Shaping a helical minibinder against a bacterial glyoxalase-like domain protein

The starting design was an 83-residue minibinder that rested mainly on its third and fourth helices, against loops and strands of a bacterial glyoxalase-like domain protein. Nothing here was measured: the structures and the effects on binding all came from computational prediction.

Target: MFDHVIKVAFVVEDVAQAVEFYTQTLDLEVEARYPSGAGQGEDFVFLKSKTIYVELLPRKAMGGAPVGFHHLAFKADNVDTRLAELKRRGATITAEAFDAGVGGIRLGDFEGPGGVLLRLFSKPGL

Starting design: GEELVEKLEEAMENMDPKEMIALSREMLDVVIEEGISKEELEEFYWAVRQAFYGIQGDIKASTEEKIEIFKIFKEIRELYEEQ

Modelled complex:
Amino acid sequence: MFDHVIKVAFVVEDVAQAVEFYTQTLDLEVEARYPSGAGQGEDFVFLKSKTIYVELLPRKAMGGAPVGFHHLAFKADNVDTRLAELKRRGATITAEAFDAGVGGIRLGDFEGPGGVLLRLFSKPGL
Amino acid sequence: GEELVEKLEEAMENMDPKEMIALSREMLDVVIEEGISKEELEEFYWAVRQAFYGIQGDIKASTEEKIEIFKIFKEIRELYEEQ
Repeated sequence: MFDHVIKVAFVVEDVAQAVEFYTQTLDLEVEARYPSGAGQGEDFVFLKSKTIYVELLPRKAMGGAPVGFHHLAFKADNVDTRLAELKRRGATITAEAFDAGVGGIRLGDFEGPGGVLLRLFSKPGL
Repeated sequence: GEELVEKLEEAMENMDPKEMIALSREMLDVVIEEGISKEELEEFYWAVRQAFYGIQGDIKASTEEKIEIFKIFKEIRELYEEQ
């Protein structure tokens, strides 16, 4: 049913500083940047590892979310269909399928234990 | 319009989901009932989108609060996209 964890997302206070750490200390590479709407340099940043993405979420665009872990995302070939199946299995859907507005990305949200944000994620070509 | 954006930004700084939802709903009501400029709609949409991102990731927010802010976000986004 579900393929794999594709991304972990962190809220960061300073996007440029975080990018420098992940690229220079950990040798990850920036694969994509998407404007968040919070101003210059305040981008959603996708950093590529060998297996999964690390996404950086600028705190200024995140509505008061604290610095630190925000969510895990699971790859879905079809977010709408997989959310319907999750709902049928008893998962609590907190956001029905919606477009992220960037990159052709489609999302849908559900709760994990403890209220943790879990997300289905699809992007054309992935 | 600008006063609502400032109030919602304050609620976000305080991490107050109930107030964030109340203000987001008020913004949506203004869009529906009064009609606003394209520029103001973009500002309201941006503010509500931020509230949605914040509440979705807030483990202290209730399930009902997460569902409610998504509904408000979806509605205002549809209005923004229809222009």

Binder helix 3 ran along the target's Ala61 to Gly63 and reached toward Asp109. Helix 4 lay over the target's Thr94 to Asp99, while helix 1 supplied a salt bridge from binder Glu13 to target Arg59. Each mutant was compared with its parent, the best design up to that point.

1. Changing Gln56 to Leu and Lys66 to Glu was predicted to weaken binding severely. Binder Gln56 had hydrogen-bonded to target Thr94 and Asp109, and binder Lys66 had formed a salt bridge with target Glu111. No reliable pose emerged, perhaps because leucine cannot make those bonds and glutamate would repel Glu111.

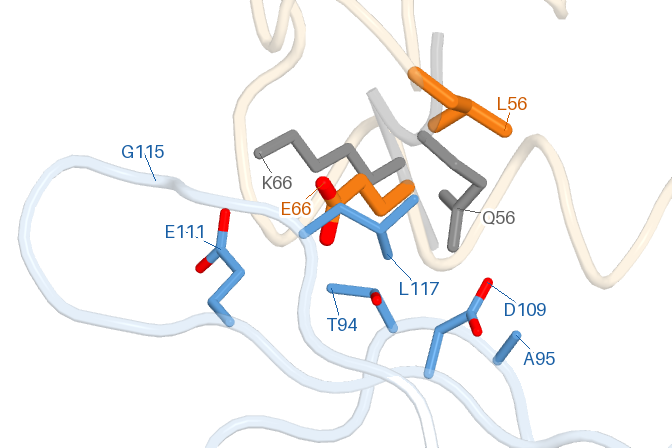
Gln56 to Leu and Lys66 to Glu near target Thr94, Asp109 and Glu111, with old side chains gray, new ones orange and target residues blue. Only one of the repeated predictions is pictured each time, with dashes for its possible hydrogen bonds; only those that persist from model to model count as bonds in the text.

2. With Phe52 to Leu and Phe70 to Ile, computed binding fell sharply. Both binder rings had packed against target Ala95 and Phe98. The mutant could not be placed confidently, suggesting that smaller aliphatic groups covered this patch poorly.

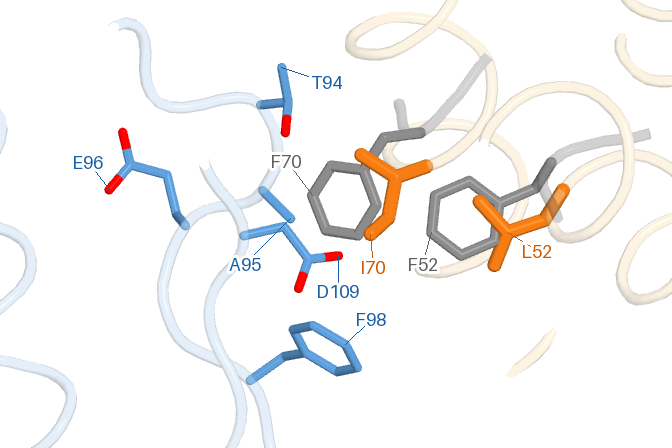
Phe52 to Leu and Phe70 to Ile beside target Ala95, Glu96 and Phe98.

3. Arg49 to Asp, Ala51 to Gly, Phe52 to Met and Lys66 to Arg were together predicted to be highly deleterious. Binder Arg49 had bonded to the backbone of target Ser36, and Ala51 had grazed target Gly63. Position 66 stayed positive, but a ring was removed and glycine may have loosened helix 3. Without a dependable pose, the causes could not be separated.

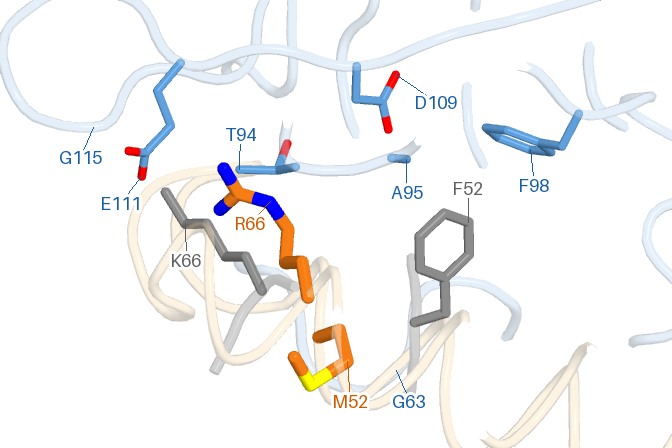
Lys66 to Arg and Phe52 to Met near target Phe98, Asp109 and Glu111.

4. Gln50 to Ala, Phe52 to Tyr, Tyr53 to Asn and Gln56 to Ser, all in helix 3, were expected to enhance affinity. Binder Tyr52 kept a ring and added hydrogen bonds to target Asp109 and Arg119, while Ser56 gave up glutamine's bonds, so Asp109 effectively switched partners. Binder Asn53 gained a bond to the target's Ala61 backbone, and Ala50 preserved glutamine's contacts. The new bonds plausibly helped, though no change was tested alone. This mutant became the parent.

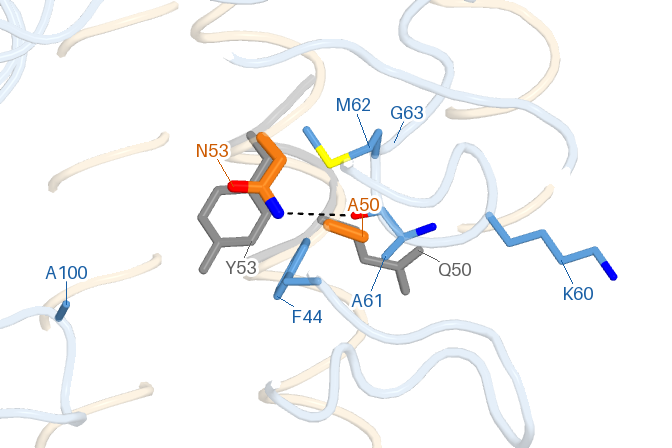
Tyr53 to Asn and Gln50 to Ala beside target Ala61, Met62 and Gly63.

5. Met20 to Phe with Lys66 to Ala was predicted to weaken binding greatly, leaving no credible pose. Binder Met20, in helix 2, had only brushed target Gly63. The likelier cause was losing the lysine's salt bridge to target Glu111 and its hydrogen bond to the target's Gly115 backbone.

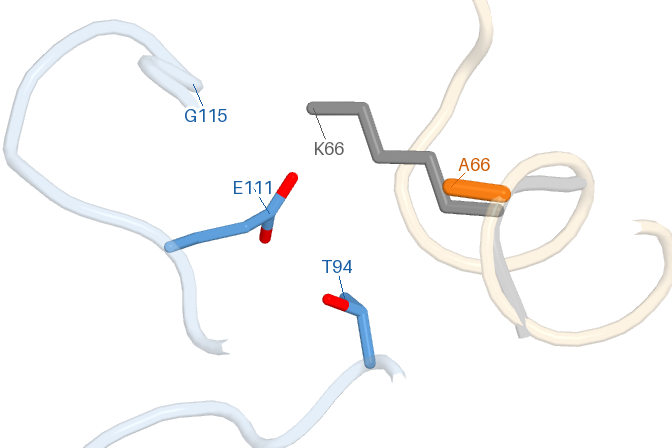
Lys66 to Ala near target Thr94, Glu111 and Gly115.

6. Arg49 to Val, Ala50 to Ser, Ile59 to Lys and Ile67 to Val were predicted to be neutral overall. Binder position 49 lost only a faint contact, and Ser50 hydrogen-bonded to the target's Ala61 backbone. Binder Lys59 still lay against target Gly115 and Val116, and Val67 against target Thr94. The parent stayed.

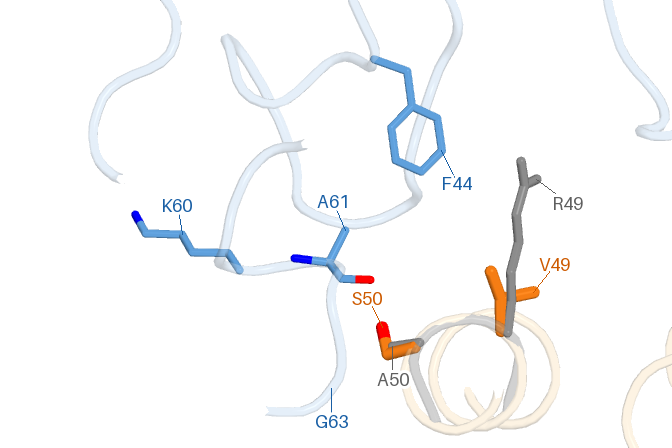
Ala50 to Ser and Arg49 to Val near target Phe44, Ala61 and Gly63.

7. Computed binding went down with Ala50 to Lys and Phe70 to Met. Binder Lys50 kept alanine's contacts, but Met70 no longer reached target Glu96. A flexible chain may have covered that loop less well than a flat ring.

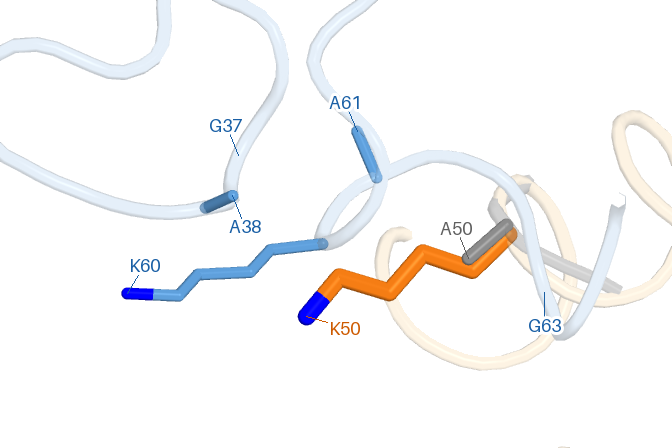
Ala50 to Lys near target Gly37, Ala61 and Gly63.

8. Ala51 to Leu with Ile67 to Val was expected to reduce affinity. Both kept their contacts, although binder Arg77 slipped off target Ala100. Val67 had been tolerated in mutant 6, which cast suspicion on the bulkier Leu51, but the contacts offered little explanation.

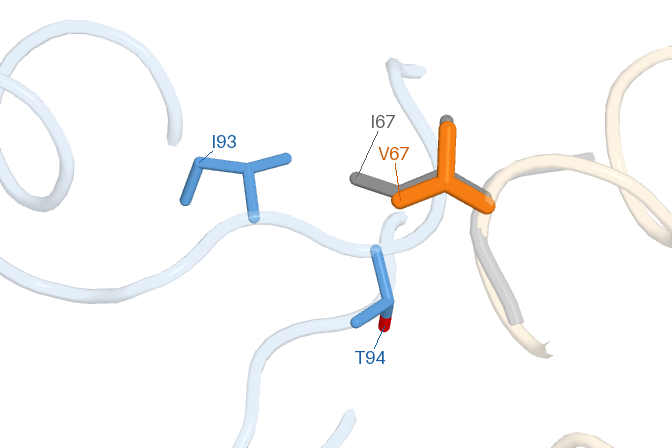
Ile67 to Val beside target Ile93 and Thr94.

9. Met15 to Val and Arg77 to Gln were predicted to strengthen binding. Binder Val15, in a loop, still touched target Gly64, and Gln77 kept the bond to the target's Asp99 backbone, which requires no charge. Elsewhere, binder Lys74 settled against target Phe98 and binder Arg49 bonded to the target's Ala100 backbone. The benefit may therefore have been indirect. Both changes were carried forward in the new parent.

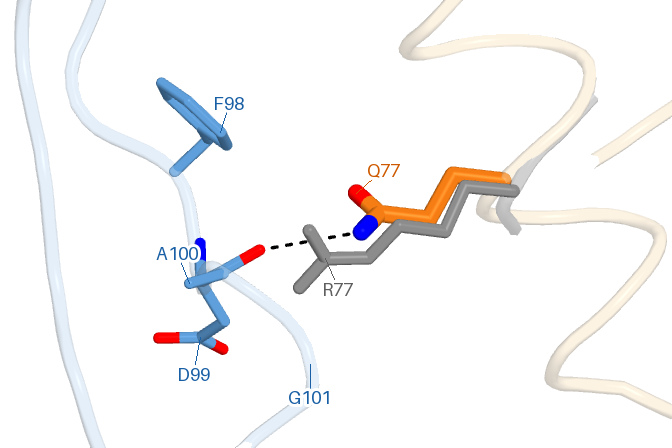
Arg77 to Gln near target Phe98, Asp99 and Ala100.

10. Met20 to Thr and Lys66 to Phe sent computed binding steeply down. As in mutant 5, no trustworthy pose was found. A ring could replace neither the lysine's charge opposite target Glu111 nor its bond to target Gly115, probably a greater loss than the marginal contact of binder Met20.

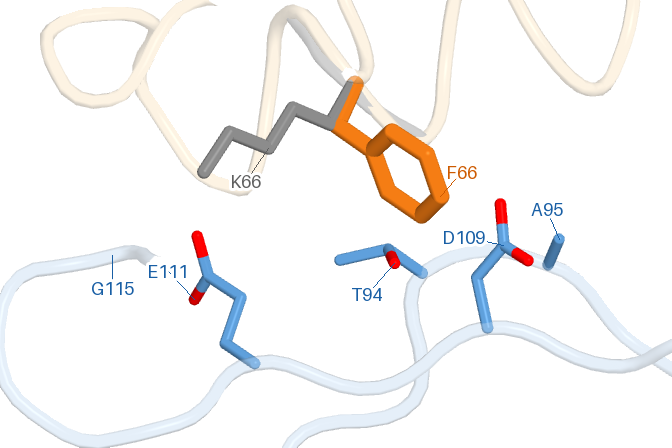
Lys66 to Phe near target Thr94, Glu111 and Gly115.

11. Met12 to Gln with Phe73 to Trp was predicted to be deleterious. Binder Gln12 still met target Gly63 and Trp73 still met target Phe98, but binder Val15 lost touch with target Gly64. The larger ring may have nudged the binder out of position.

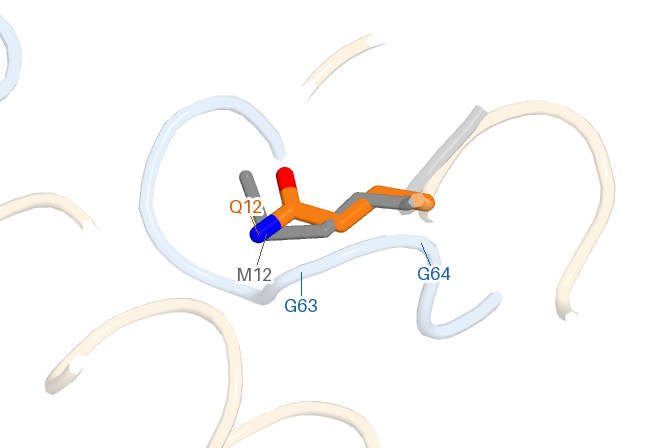
Met12 to Gln beside target Gly63 and Gly64.

12. Met12 to Gln with Val15 to Arg left computed binding essentially unchanged. Binder Gln12 held its contact, and Arg15 hydrogen-bonded to the target's Gly64 backbone. This pointed to Trp73 as the trouble in mutant 11, unless arginine was masking a cost of glutamine. Neither change was kept.

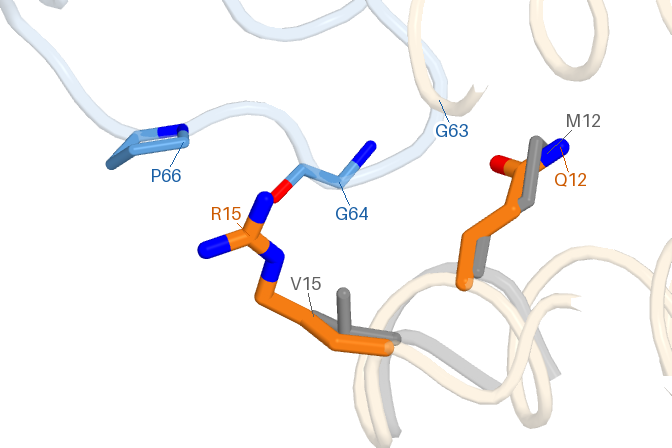
Val15 to Arg and Met12 to Gln near target Gly63, Gly64 and Pro66.

13. Trp46 to Leu, Ala50 to Leu, Ile67 to Tyr and Phe70 to Val were expected to reduce affinity drastically. The pose shifted: binder Leu46 and Tyr67 had no stable partners, Leu50 only skimmed the target's Ala61 to Gly63, and binder Tyr52 lost target Phe98 and Arg119. Binder Val70 touched target Thr94 instead of Ala95, Glu96 and Phe98, again suggesting that this patch needed a ring.

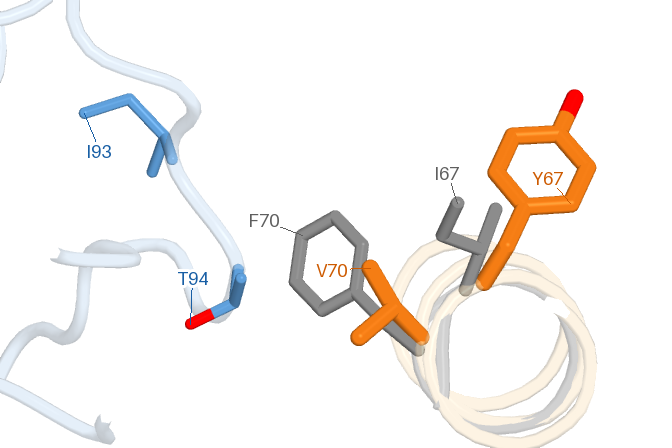
Phe70 to Val and Ile67 to Tyr near target Ile93 and Thr94.

14. Gly54 to Tyr and Lys74 to Leu were predicted to weaken binding markedly. Binder Gly54 had made a backbone hydrogen bond with target Met62. Tyrosine instead lay across the target's Gly63 to Ala65, and binder Ala50 lost its hold on that loop, as though the ring had wedged the backbones apart. Binder Leu74 also barely reached target Phe98.

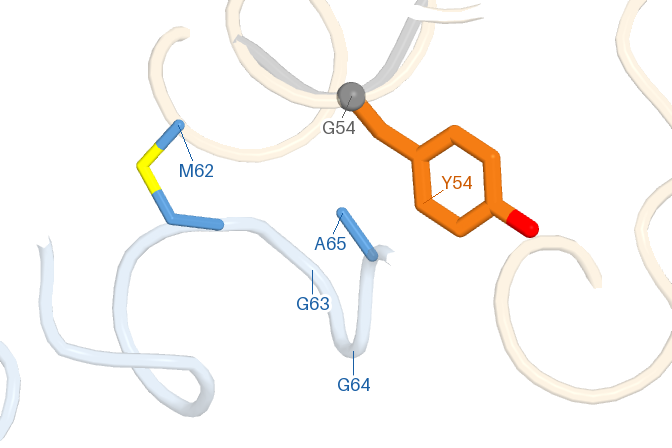
Gly54 to Tyr beside target Met62, Gly63, Gly64 and Ala65.

15. For Val15 to Tyr with Arg49 to Ser, the predicted effect was neutral. Binder Tyr15 rested on target Gly64 as valine had. Ser49 dropped the bond to the target's Ala100 backbone, which thus seemed dispensable. The parent was retained.

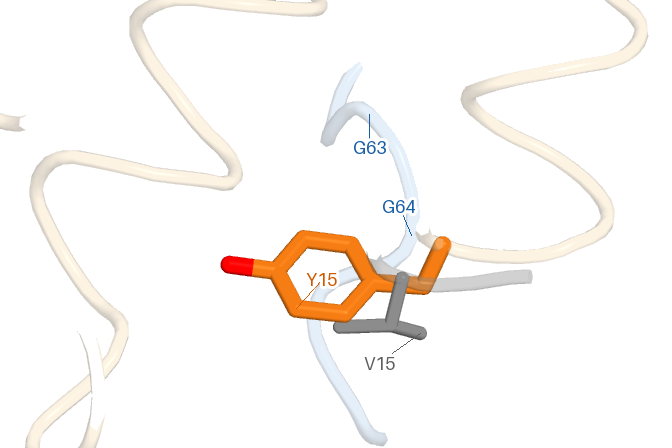
Val15 to Tyr beside target Gly63 and Gly64.

16. Trp46 to Asn and Ala50 to His were expected to leave affinity about the same. Binder Asn46 touched only target Gly37, where tryptophan had also covered Ser36. Binder His50 bonded to the target's Ser36 backbone and packed on Gly37 and Ala38, possibly making up the difference. The pair was not adopted.

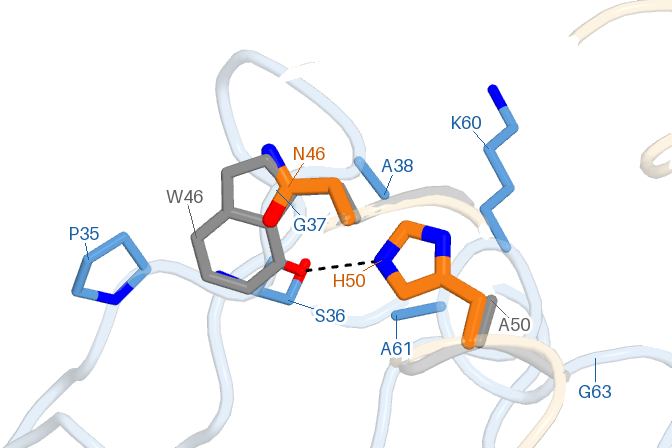
Ala50 to His and Trp46 to Asn near target Ser36, Gly37, Ala38 and Ala61.

17. Ala51 to Val, Gly54 to Ile, Ile67 to Leu and Lys74 to Ala were predicted to be strongly deleterious, and no convincing pose remained. Branched side chains at binder positions 51 and 54 probably crowded the target's Met62 and Gly63, echoing mutants 8 and 14. Packing against target Thr94 and Phe98 may also have suffered from the other two changes.

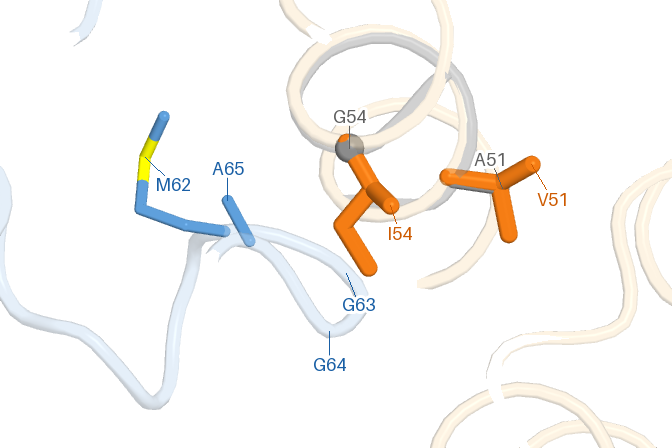
Gly54 to Ile and Ala51 to Val beside target Met62, Gly63 and Gly64.

18. With Ile36 to Val and Ile59 to Leu, both in binder loops, computed binding held steady. Position 36 had no lasting target contact either way, and Leu59 merely traded target Gly115 for Val116. The parent stood.

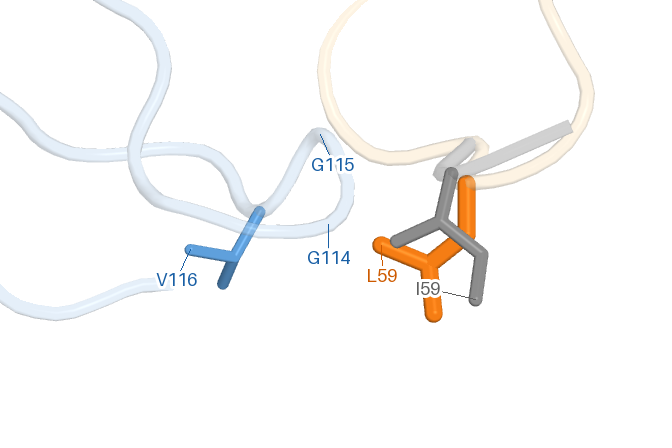
Ile59 to Leu beside target Gly114, Gly115 and Val116.

The best design overall was mutant 9, combining Met15 to Val, Gln50 to Ala, Phe52 to Tyr, Tyr53 to Asn, Gln56 to Ser and Arg77 to Gln. It had a confidently modelled interface and was predicted to bind more strongly than the start.

Final design: GEELVEKLEEAMENVDPKEMIALSREMLDVVIEEGISKEELEEFYWAVRAAYNGISGDIKASTEEKIEIFKIFKEIQELYEEQ

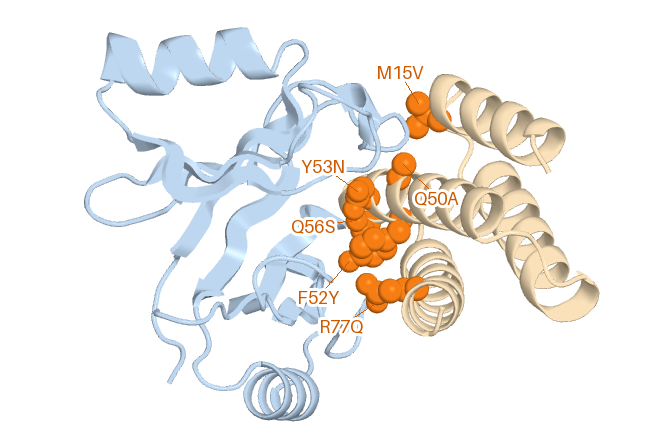
The final complex, with the target pale blue, the binder pale orange and side chains that differ from the start as orange spheres.

What did this target want? Changes always came in groups, so these preferences were inferred. The predictions favored aromatic rings around target Phe98: phenylalanine at binder positions 70 and 73, and tyrosine at 52, whose hydroxyl also reached target Asp109 and Arg119. They favored lysine at binder position 66, bridging target Glu111 and the Gly115 backbone. Along the target's Ala61 to Gly63, they favored a close backbone approach, with glycine at binder position 54, alanine at 51, and a hydrogen-bonding asparagine at 53. Binder positions 15, 49 and 59 tolerated varied side chains. The designs with the weakest computed binding had replaced Lys66, put aliphatic residues at 52 or 70, or added bulk at 54, making these the changes to avoid.